The starting design is a nanobody set against a patch of strands and loops on a translation elongation factor EFTu-like domain-containing protein from Rubroshorea leprosula.

Target sequence: MPLVEWPCLFEVLDAVEIAPRDLKGPSRMPIIDKFKDMGTVVMGKVESGTMCEGDSLLVMPNKAQVKVLAIYCDEDKAIRAGPGENLQVKLSGIEEEDVLSGFVLCSVGKCFKL

Starting nanobody: EVQLVESGGGLVQPGGSLRLSCVGSGRISSKYRMGWYRQAPGQEPEFLARIGIFGKTDYADSVKGRFTISRDLAKSTVYLQMDYLKPEDTAVYYCNARSWNGSEDAWGQGTQVTVSS

Folding the sequences together gives this model.
């Protein structure tokens, strides 16, 4: 499984509330589908990094700041997931209508303070 | 809640084939795991086949190699191809949808399959 070396947001992100608190490397999950269930749920396979419940992430290309509310892996709720895992991820901070297949859920790169 | 409608049941001779269909309301492919169960009179329901949200299939040993679950995401439809049917396959066949987080568990009304010469 290839590790993704091209995080979608490292070069474009200046986020006010995002602090560098995780040195696990960039997370990246291309979104293959989505649905609404009391919030926005996205589906995909993690290409790189570790995705954790409570993470602050971005949905590209929209640059929407989102928070991971829940992660499910094959019927099981998980608090973290790594590369190669197929996930359903519940997000706050984006409406389901604003997510399309091919968008990417990815970690926020280090940025200057706002 | 998702609503499910099964079709394709009927009378078939031993050794024959049938294809069952289950049509769901809305977009069932992204939110739901889909499955097929059957129940003969006086028996407990029996799991047959399941297709997960990402397309992984799982089968009961009793039907593995004879039954194939599939889906058409564009039509919100799940199929059960049943080959080499035996009189023991006679039952009401039910489609089931269980949501991604387990909060919904919906059933169709069933379709009768009768295998008899």
């Amino acid at each position: 499984m290839p590790l993704v070396e091209w995080p979608c947001l490292f070069e474009v992100l200046d986020a006010v509330e995002i602090a560098p608190r995780d040195l696990k490397g960039p997370s990246r999950m291309p979104i293959i589908d989505k649905f609404k269930d009391m919030g926005t749920v996205v589906m995909g396979k993690v290409e790189s990094g570790t995705m954790c419940e409570g993470d602050s992430l971005l949905v590209m290309p929209n640059k929407a700041q989102v928070k991971v509310l829940a992660i499910y892996c094959d019927e099981d709720k998980a608090i973290r997931a790594g590369p190669g895992e197929n996930l359903q991820v519940k997000l706050s901070g984006i409406e389901e209508e604003d997510v399309l297949s091919g968008f990417v859920l990815c970690s926020v790169g280090k940025c200057f303070k706002l | 809640e998702v609503q499910l409608v099964e079709s394709g049941g009927g009378l078939v001779q031993p050794g024959g084939s049938l294809r069952l269909s289950c049509v769901g309301s809305g977009r069932i492919s992204s939110k739901y795991r889909m499955g097929w169960y059957r129940q003969a009179p006086g028996q407990e329901p029996e799991f047959l086949a399941r297709i997960g949200i990402f397309g992984k299939t799982d089968y009961a040993d009793s039907v593995k190699g004879r039954f194939t679950i599939s889906r058409d995401l564009a039509k919100s439809t799940v199929y059960l191809q049943m080959d080499y049917l035996k009189p023991e396959d006679t039952a009401v066949y039910y489609c089931n949808a269980r949501s991604w987080n387990g909060s919904e568990d919906a059933w169709g009304q069933g379709t009768q399959v009768t295998v008899s010469s």

All structures and binding effects here come from a computer model and its scoring of the interface, not from experiment. Residues are numbered sequentially along each chain, without an antibody scheme.

In CDR1, S30 hydrogen-bonds to target D33, and K31 lies against target F35 and D37. In CDR2, I53 and F54 meet a largely hydrophobic patch around target M43. In CDR3, W100 stretches from target F35 and D37 across V41 to Y72, which the binder's N101 also touches. Binder R33 and R98 form salt bridges with target E75.

## Design 1: K31R

With K31R in CDR1, predicted binding is reduced. The arginine stays against target F35 but gives up lysine's contact with D37, and binder S30 loses its hydrogen bond to target D33. Keeping the charge does not guarantee keeping the fit.

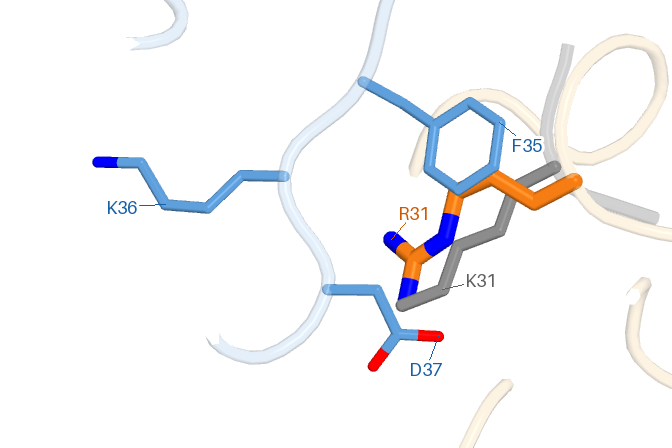
K31R beside target F35, K36 and D37, with the old side chain in gray, the new one in orange and target residues in blue. Each close-up shows one of several predicted models, with close polar atoms joined by dashes; the text counts only contacts that most of the models share.

## Design 2: R33T, F54L, R98P, N101D

Combining R33T, F54L, R98P and N101D makes predicted binding far weaker. The model cannot place this nanobody reliably, so only the old contacts offer clues. Both arginines that pair with target E75 are gone, as is the ring against target M43; either loss could contribute.

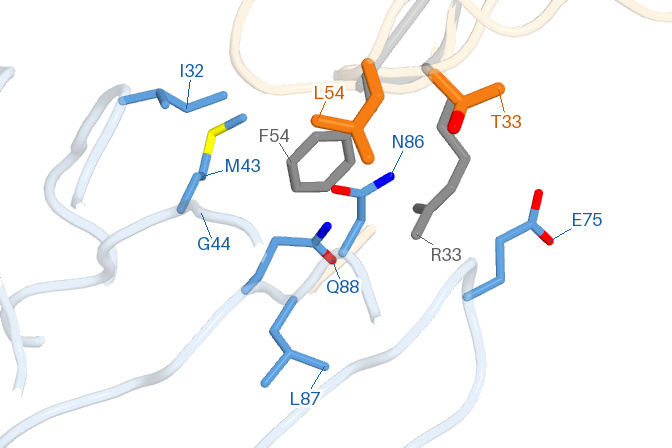
F54L and R33T laid onto the earlier pose, near target I32, M43, E75 and L87.

## Design 3: I53V

I53V in CDR2 is computed to be favorable. Isoleucine rests on target M43, whereas valine, one carbon smaller, meets target Q88. The shorter branched side chain may settle more easily against these strands. This becomes the working design.

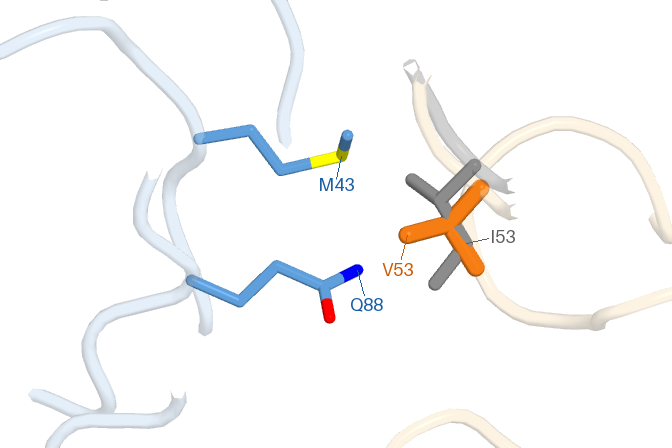
I53V with target M43 and Q88.

## Design 4: K31R

K31R, now made alongside V53, is inferior to the working design by the score. Arginine keeps the contacts with target F35 and D37 and adds a salt bridge to D37, while binder R33 loses a hydrogen bond to the backbone of target D74. A new salt bridge need not be a net gain.

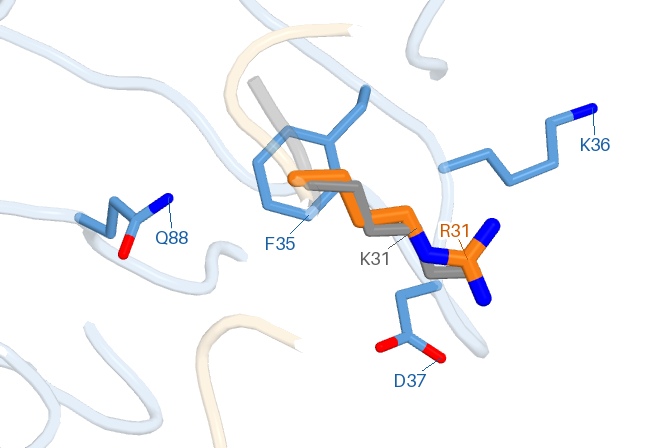
K31R near target F35, K36, D37 and Q88.

## Design 5: S29G, R33P, F54H, N101L

S29G, R33P, F54H and N101L together sharply reduce predicted binding, and no dependable pose emerges. Proline cannot reproduce R33's bonds to target D74 and E75, and histidine is more polar than the phenylalanine facing target I32, M43 and L87. Both are plausible costs, though neither is isolated.

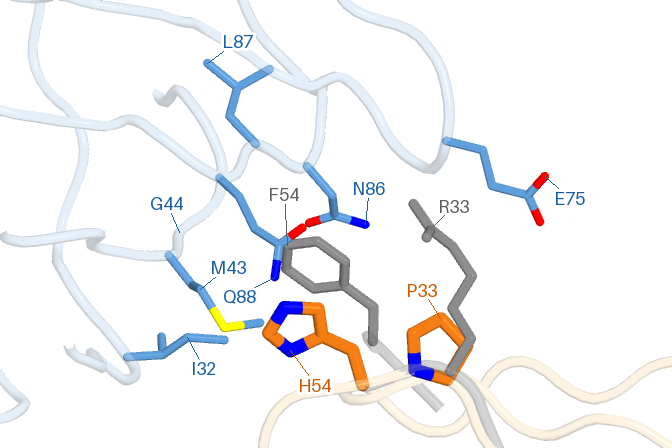
F54H and R33P overlaid on the earlier pose, with target I32, M43, E75 and L87.

## Design 6: W100Y, N101F

The CDR3 pair W100Y and N101F improves predicted binding. Previously, tryptophan covers target F35, D37, V41, Y72 and Q88, while asparagine reaches only Y72. Now F101 spreads over target V41, A70, Y72, Q88 and K90. Binder Y100 hydrogen-bonds to target E75 and, through its own backbone, to target Y72.

Two rings seem to share this surface better than one large ring and a small amide, with phenylalanine on the exposed carbon of the strands and tyrosine at the acidic edge. Both mutations join I53V in the working design.

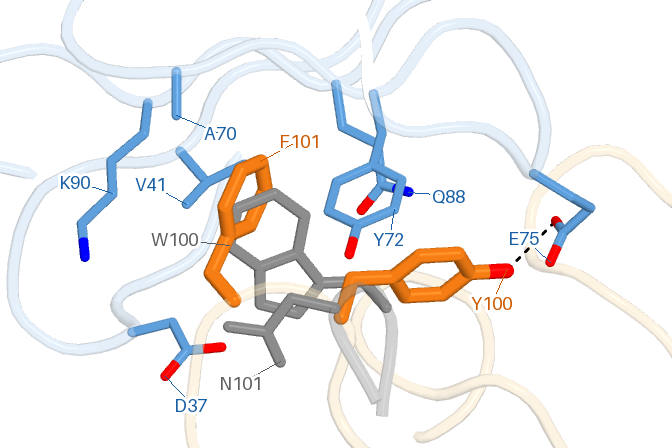
W100Y and N101F among target D37, V41, A70, Y72, E75, Q88 and K90.

## Design 7: G52S

Predicted binding is weaker with G52S in CDR2. Glycine only grazes target E75; serine presses against it and hydrogen-bonds to target D74. Meanwhile binder K56 loses its contact with E75, although that exchange does not clearly explain the decline.

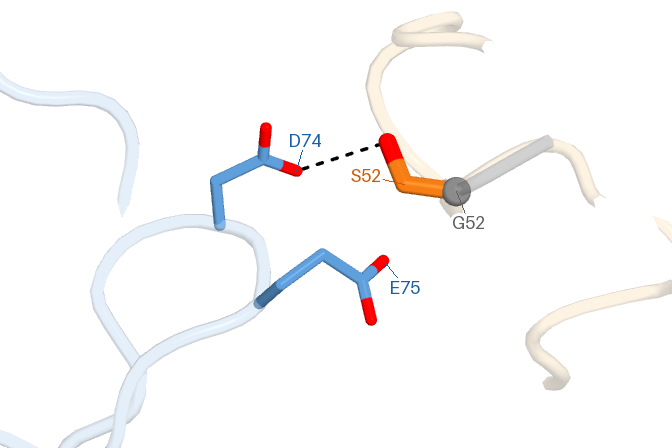
G52S next to target D74 and E75.

## Design 8: I28V, K31R, G52S, T57I

The combination of I28V, K31R, G52S and T57I is superior by the score. K31 contacts target F35, D37 and the backbone of K36. R31 retains F35 but forms a salt bridge with target D33, bonds to the backbone of target K34, and uses its own backbone to bond to target Q88. S52 again bonds to target D74, now joined by the backbones of binder V53 and F54. Positions 28 and 57 make no lasting contact before or after.

K31R and G52S each score unfavorably alone, so context appears to matter. They may support each other, or V28 and I57 may reshape the loops. All four enter the working design.

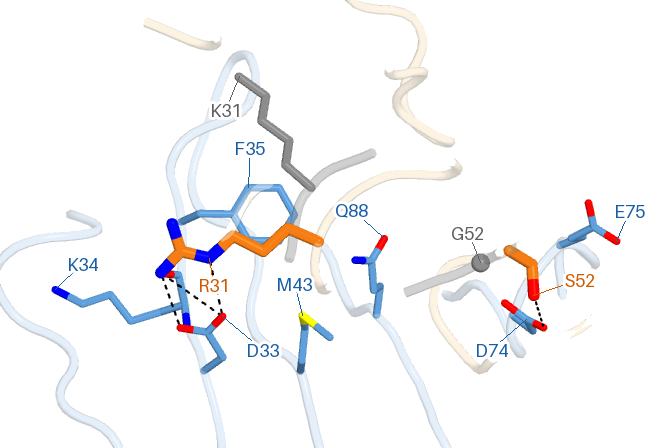
K31R and G52S with target D33, K34, F35, D74, E75 and Q88.

## Design 9: D58N

D58N in CDR2 leaves predicted binding essentially unchanged. It replaces a negative charge near target E75 with a neutral amide that just brushes that residue. The repulsion apparently costs little, and the working design keeps D58.

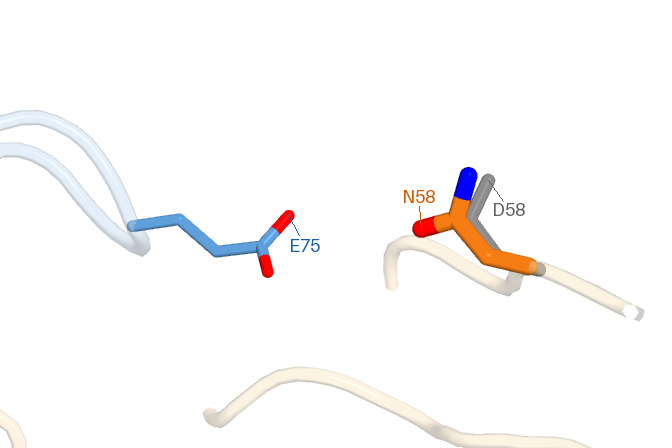
D58N beside target E75.

## Design 10: V53M, F54L, K56R, S99T

V53M, F54L, K56R and S99T are computed to be strongly unfavorable together. Leucine keeps target D74 and N86 but misses M43 and L87, which phenylalanine reaches. T99 lacks serine's hydrogen bond to target D37, and binder Y100 loses its bonds to target Y72 and D74. M53 lies against target D74 and R56 forms a salt bridge with it, apparently without making up for those losses.

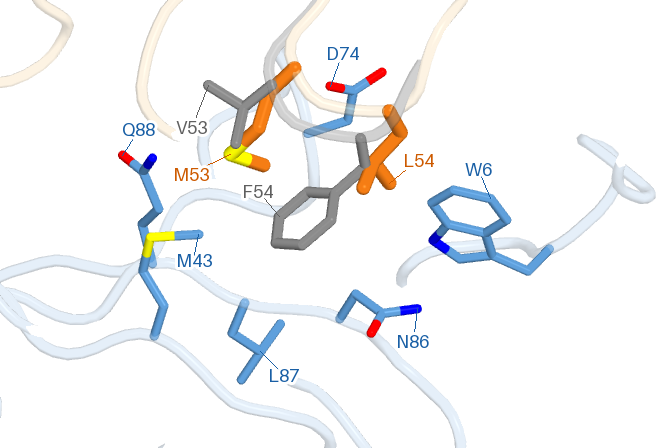
F54L and V53M amid target M43, D74, N86, L87 and Q88.

## Design 11: S29A

S29A scores about level with the working design. Neither serine nor alanine engages the target steadily at this CDR1 position, which fits a neutral result. The mutation is not kept.

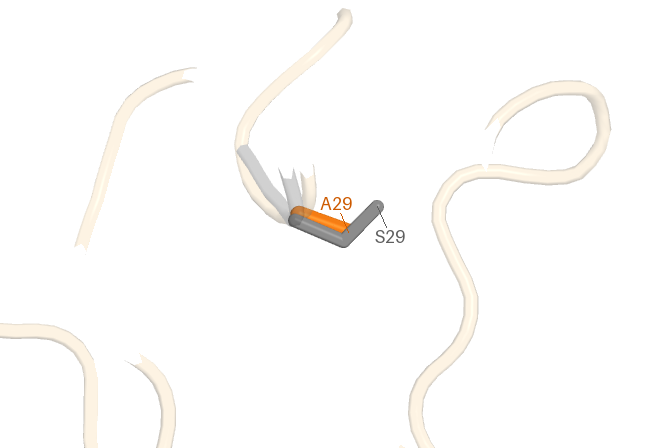
S29A, with no target residue close enough to draw.

## Design 12: R31G, Y32F, G55R, F101Y

Predicted binding is greatly reduced by R31G, Y32F, G55R and F101Y. Glycine gives up R31's bonds to target D33, K34 and Q88, F32 no longer rests on target F35, and R55 finds no steady partner. The CDR2 backbone bonds to target D74 also disappear. Y101 adds hydrogen bonds to the target backbone at A70, Y72 and Q88, but the losses in the other loops probably outweigh any gain.

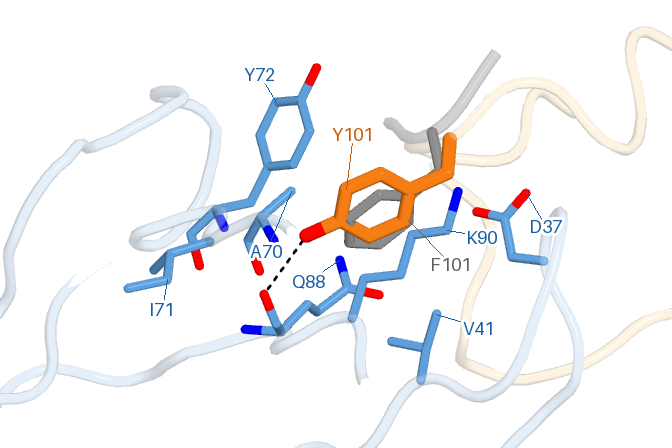
F101Y against target D37, V41, A70, Y72, Q88 and K90.

## Design 13: R31L, S52G, G55F, F101R

The set R31L, S52G, G55F and F101R is far inferior by the score, and its placement is uncertain. Leucine cannot supply R31's salt bridge to target D33, and glycine lacks S52's hydroxyl for target D74. Arginine at 101 would also bring a charge toward target V41 and K90, likely a poor match for a hydrophobic and a positive residue.

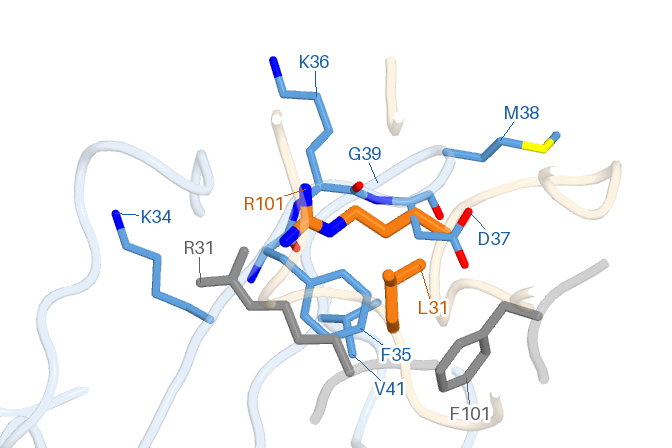
F101R and R31L placed on the earlier pose, near target K34, F35, D37 and V41.

## Design 14: E104R

With E104R in CDR3, predicted binding stays about the same. Neither side chain has a stable contact with the target, which may be why even a charge reversal is tolerated. The working design retains E104.

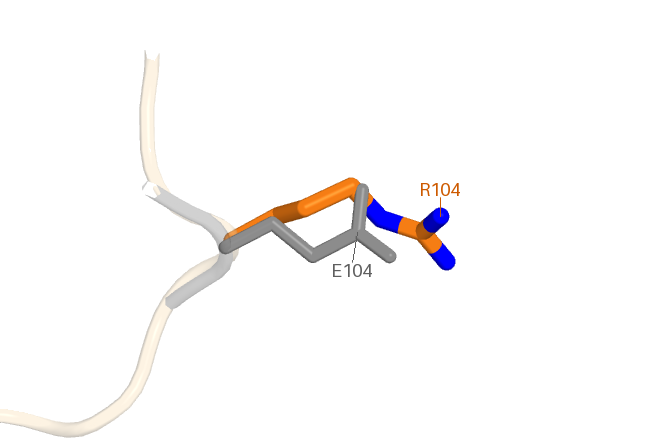
E104R, with no target residue near enough to show.

## Design 15: D58N, Y100W, F101N, D105E

D58N, Y100W, F101N and D105E give much weaker predicted binding. Positions 100 and 101 revert to their starting residues and contacts: tryptophan returns toward target F35 and D37, and asparagine touches only target Y72. The pose shifts, and binder R31 loses its bond to target Q88. Since D58N is neutral alone and position 105 makes no steady contact, the reversal is the likeliest cause.

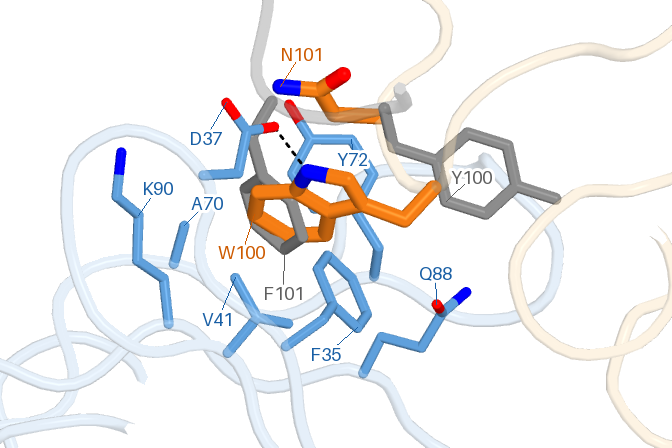
Y100W and F101N with target F35, D37, V41, Y72, Q88 and K90.

## Design 16: Y32N, R33Y, Y100S, S103T

Taken together, Y32N, R33Y, Y100S and S103T are computed to be highly unfavorable, leaving no trustworthy pose. Small polar residues replace the rings that cover target F35 (binder Y32) and target Y72, D74, E75 and Q88 (binder Y100). Lost aromatic surface is a reasonable explanation, though the other two mutations may contribute.

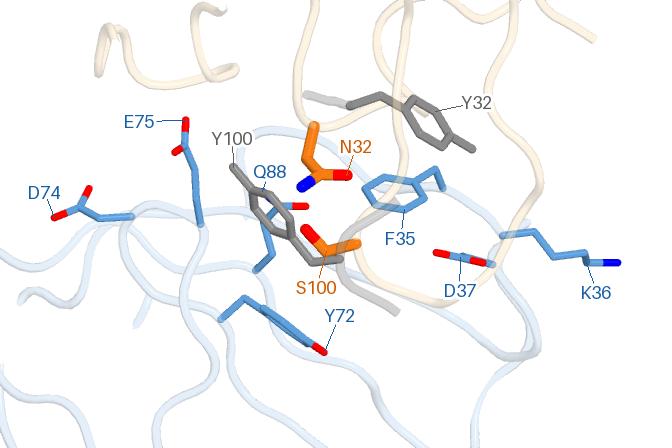
Y100S and Y32N near target F35, Y72, D74, E75 and Q88.

## Design 17: S29A, D58N

Pairing S29A with D58N makes no appreciable difference to predicted binding. A29 has no steady partner and N58 only skims target E75, just as when each is made alone. Neither is carried forward.

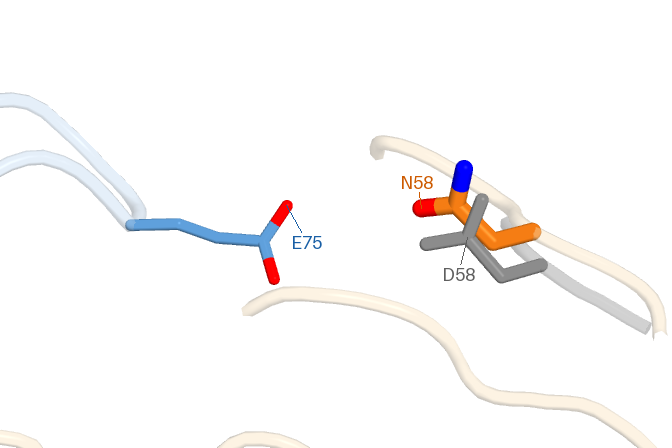
D58N and the neighboring target E75.

## Design 18: S103R

S103R in CDR3 is computed to be roughly neutral. Arginine keeps the contact with target M38 but loses serine's hydrogen bond to target D37, suggesting that this bond is dispensable. The working design keeps S103.

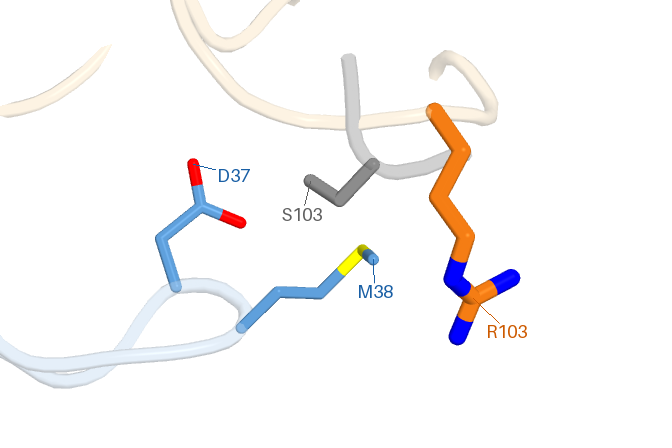
S103R beside target D37 and M38.

## Design 19: S99W

Predicted binding is far weaker with S99W in CDR3. Like serine, tryptophan hydrogen-bonds to target D37, and it adds contacts with target F35 and V41. However, binder V53 and Y100 lose their bonds to target D74, and binder S103 leaves target M38. The bulky ring probably makes room for itself at its neighbors' expense.

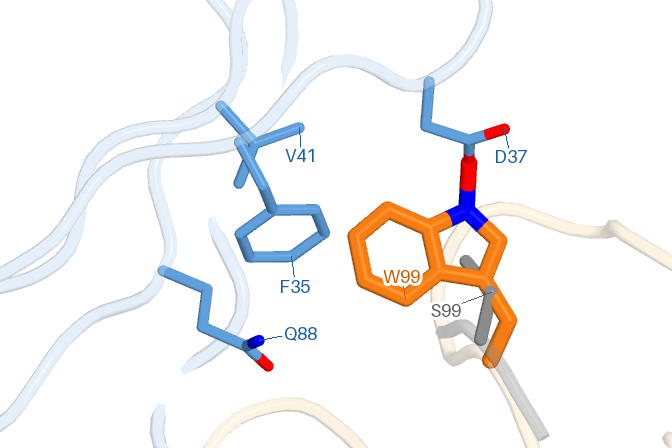
S99W among target F35, D37, V41 and Q88.

## The resulting nanobody

Design 8 is the best overall, with predicted binding far stronger than at the start and a confidently modelled interface. It carries I28V, K31R, G52S, I53V, T57I, W100Y and N101F.

Final sequence: EVQLVESGGGLVQPGGSLRLSCVGSGRVSSRYRMGWYRQAPGQEPEFLARISVFGKIDYADSVKGRFTISRDLAKSTVYLQMDYLKPEDTAVYYCNARSYFGSEDAWGQGTQVTVSS

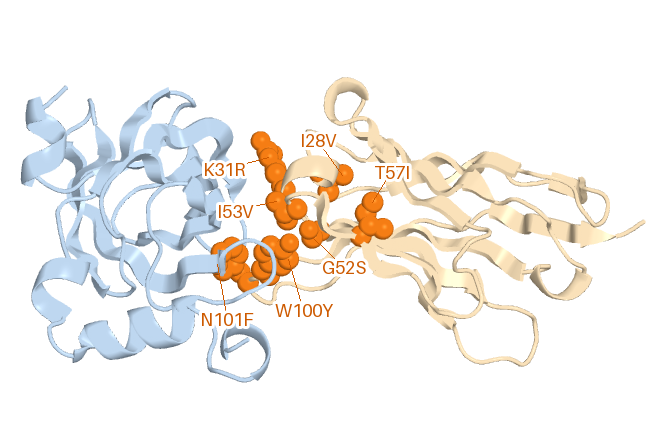
The whole final complex, with the target in pale blue, the binder in pale orange and side chains that differ from the start as orange spheres.

## What this target wants

The predictions favor aromatic side chains across the target's strands: binder F101 over target V41, A70 and Y72, binder Y100 between target Y72 and the acidic D74–E75 loop, and binder F54 on target M43 and L87. The evidence for each ring comes from combined mutations, so their separate contributions remain uncertain.

Around them, the predictions favor compact residues and well-placed hydrogen bonds. Binder S52 and the backbones of V53 and F54 hold target D74, while binder S99 reaches target D37. In CDR1, R31 pairs with target D33 and Y32 rests on target F35. R31 and S52 are favored only as part of the set with V28 and I57.

The modelled results argue against a bulky residue at binder position 99, and against combinations that strip away the rings or R31. Every set that replaces binder R33 also scores poorly, whereas the substitutions tried at 29, 58 and 104, and S103R, change little on their own. On this surface, a new contact is best judged together with the contacts it displaces.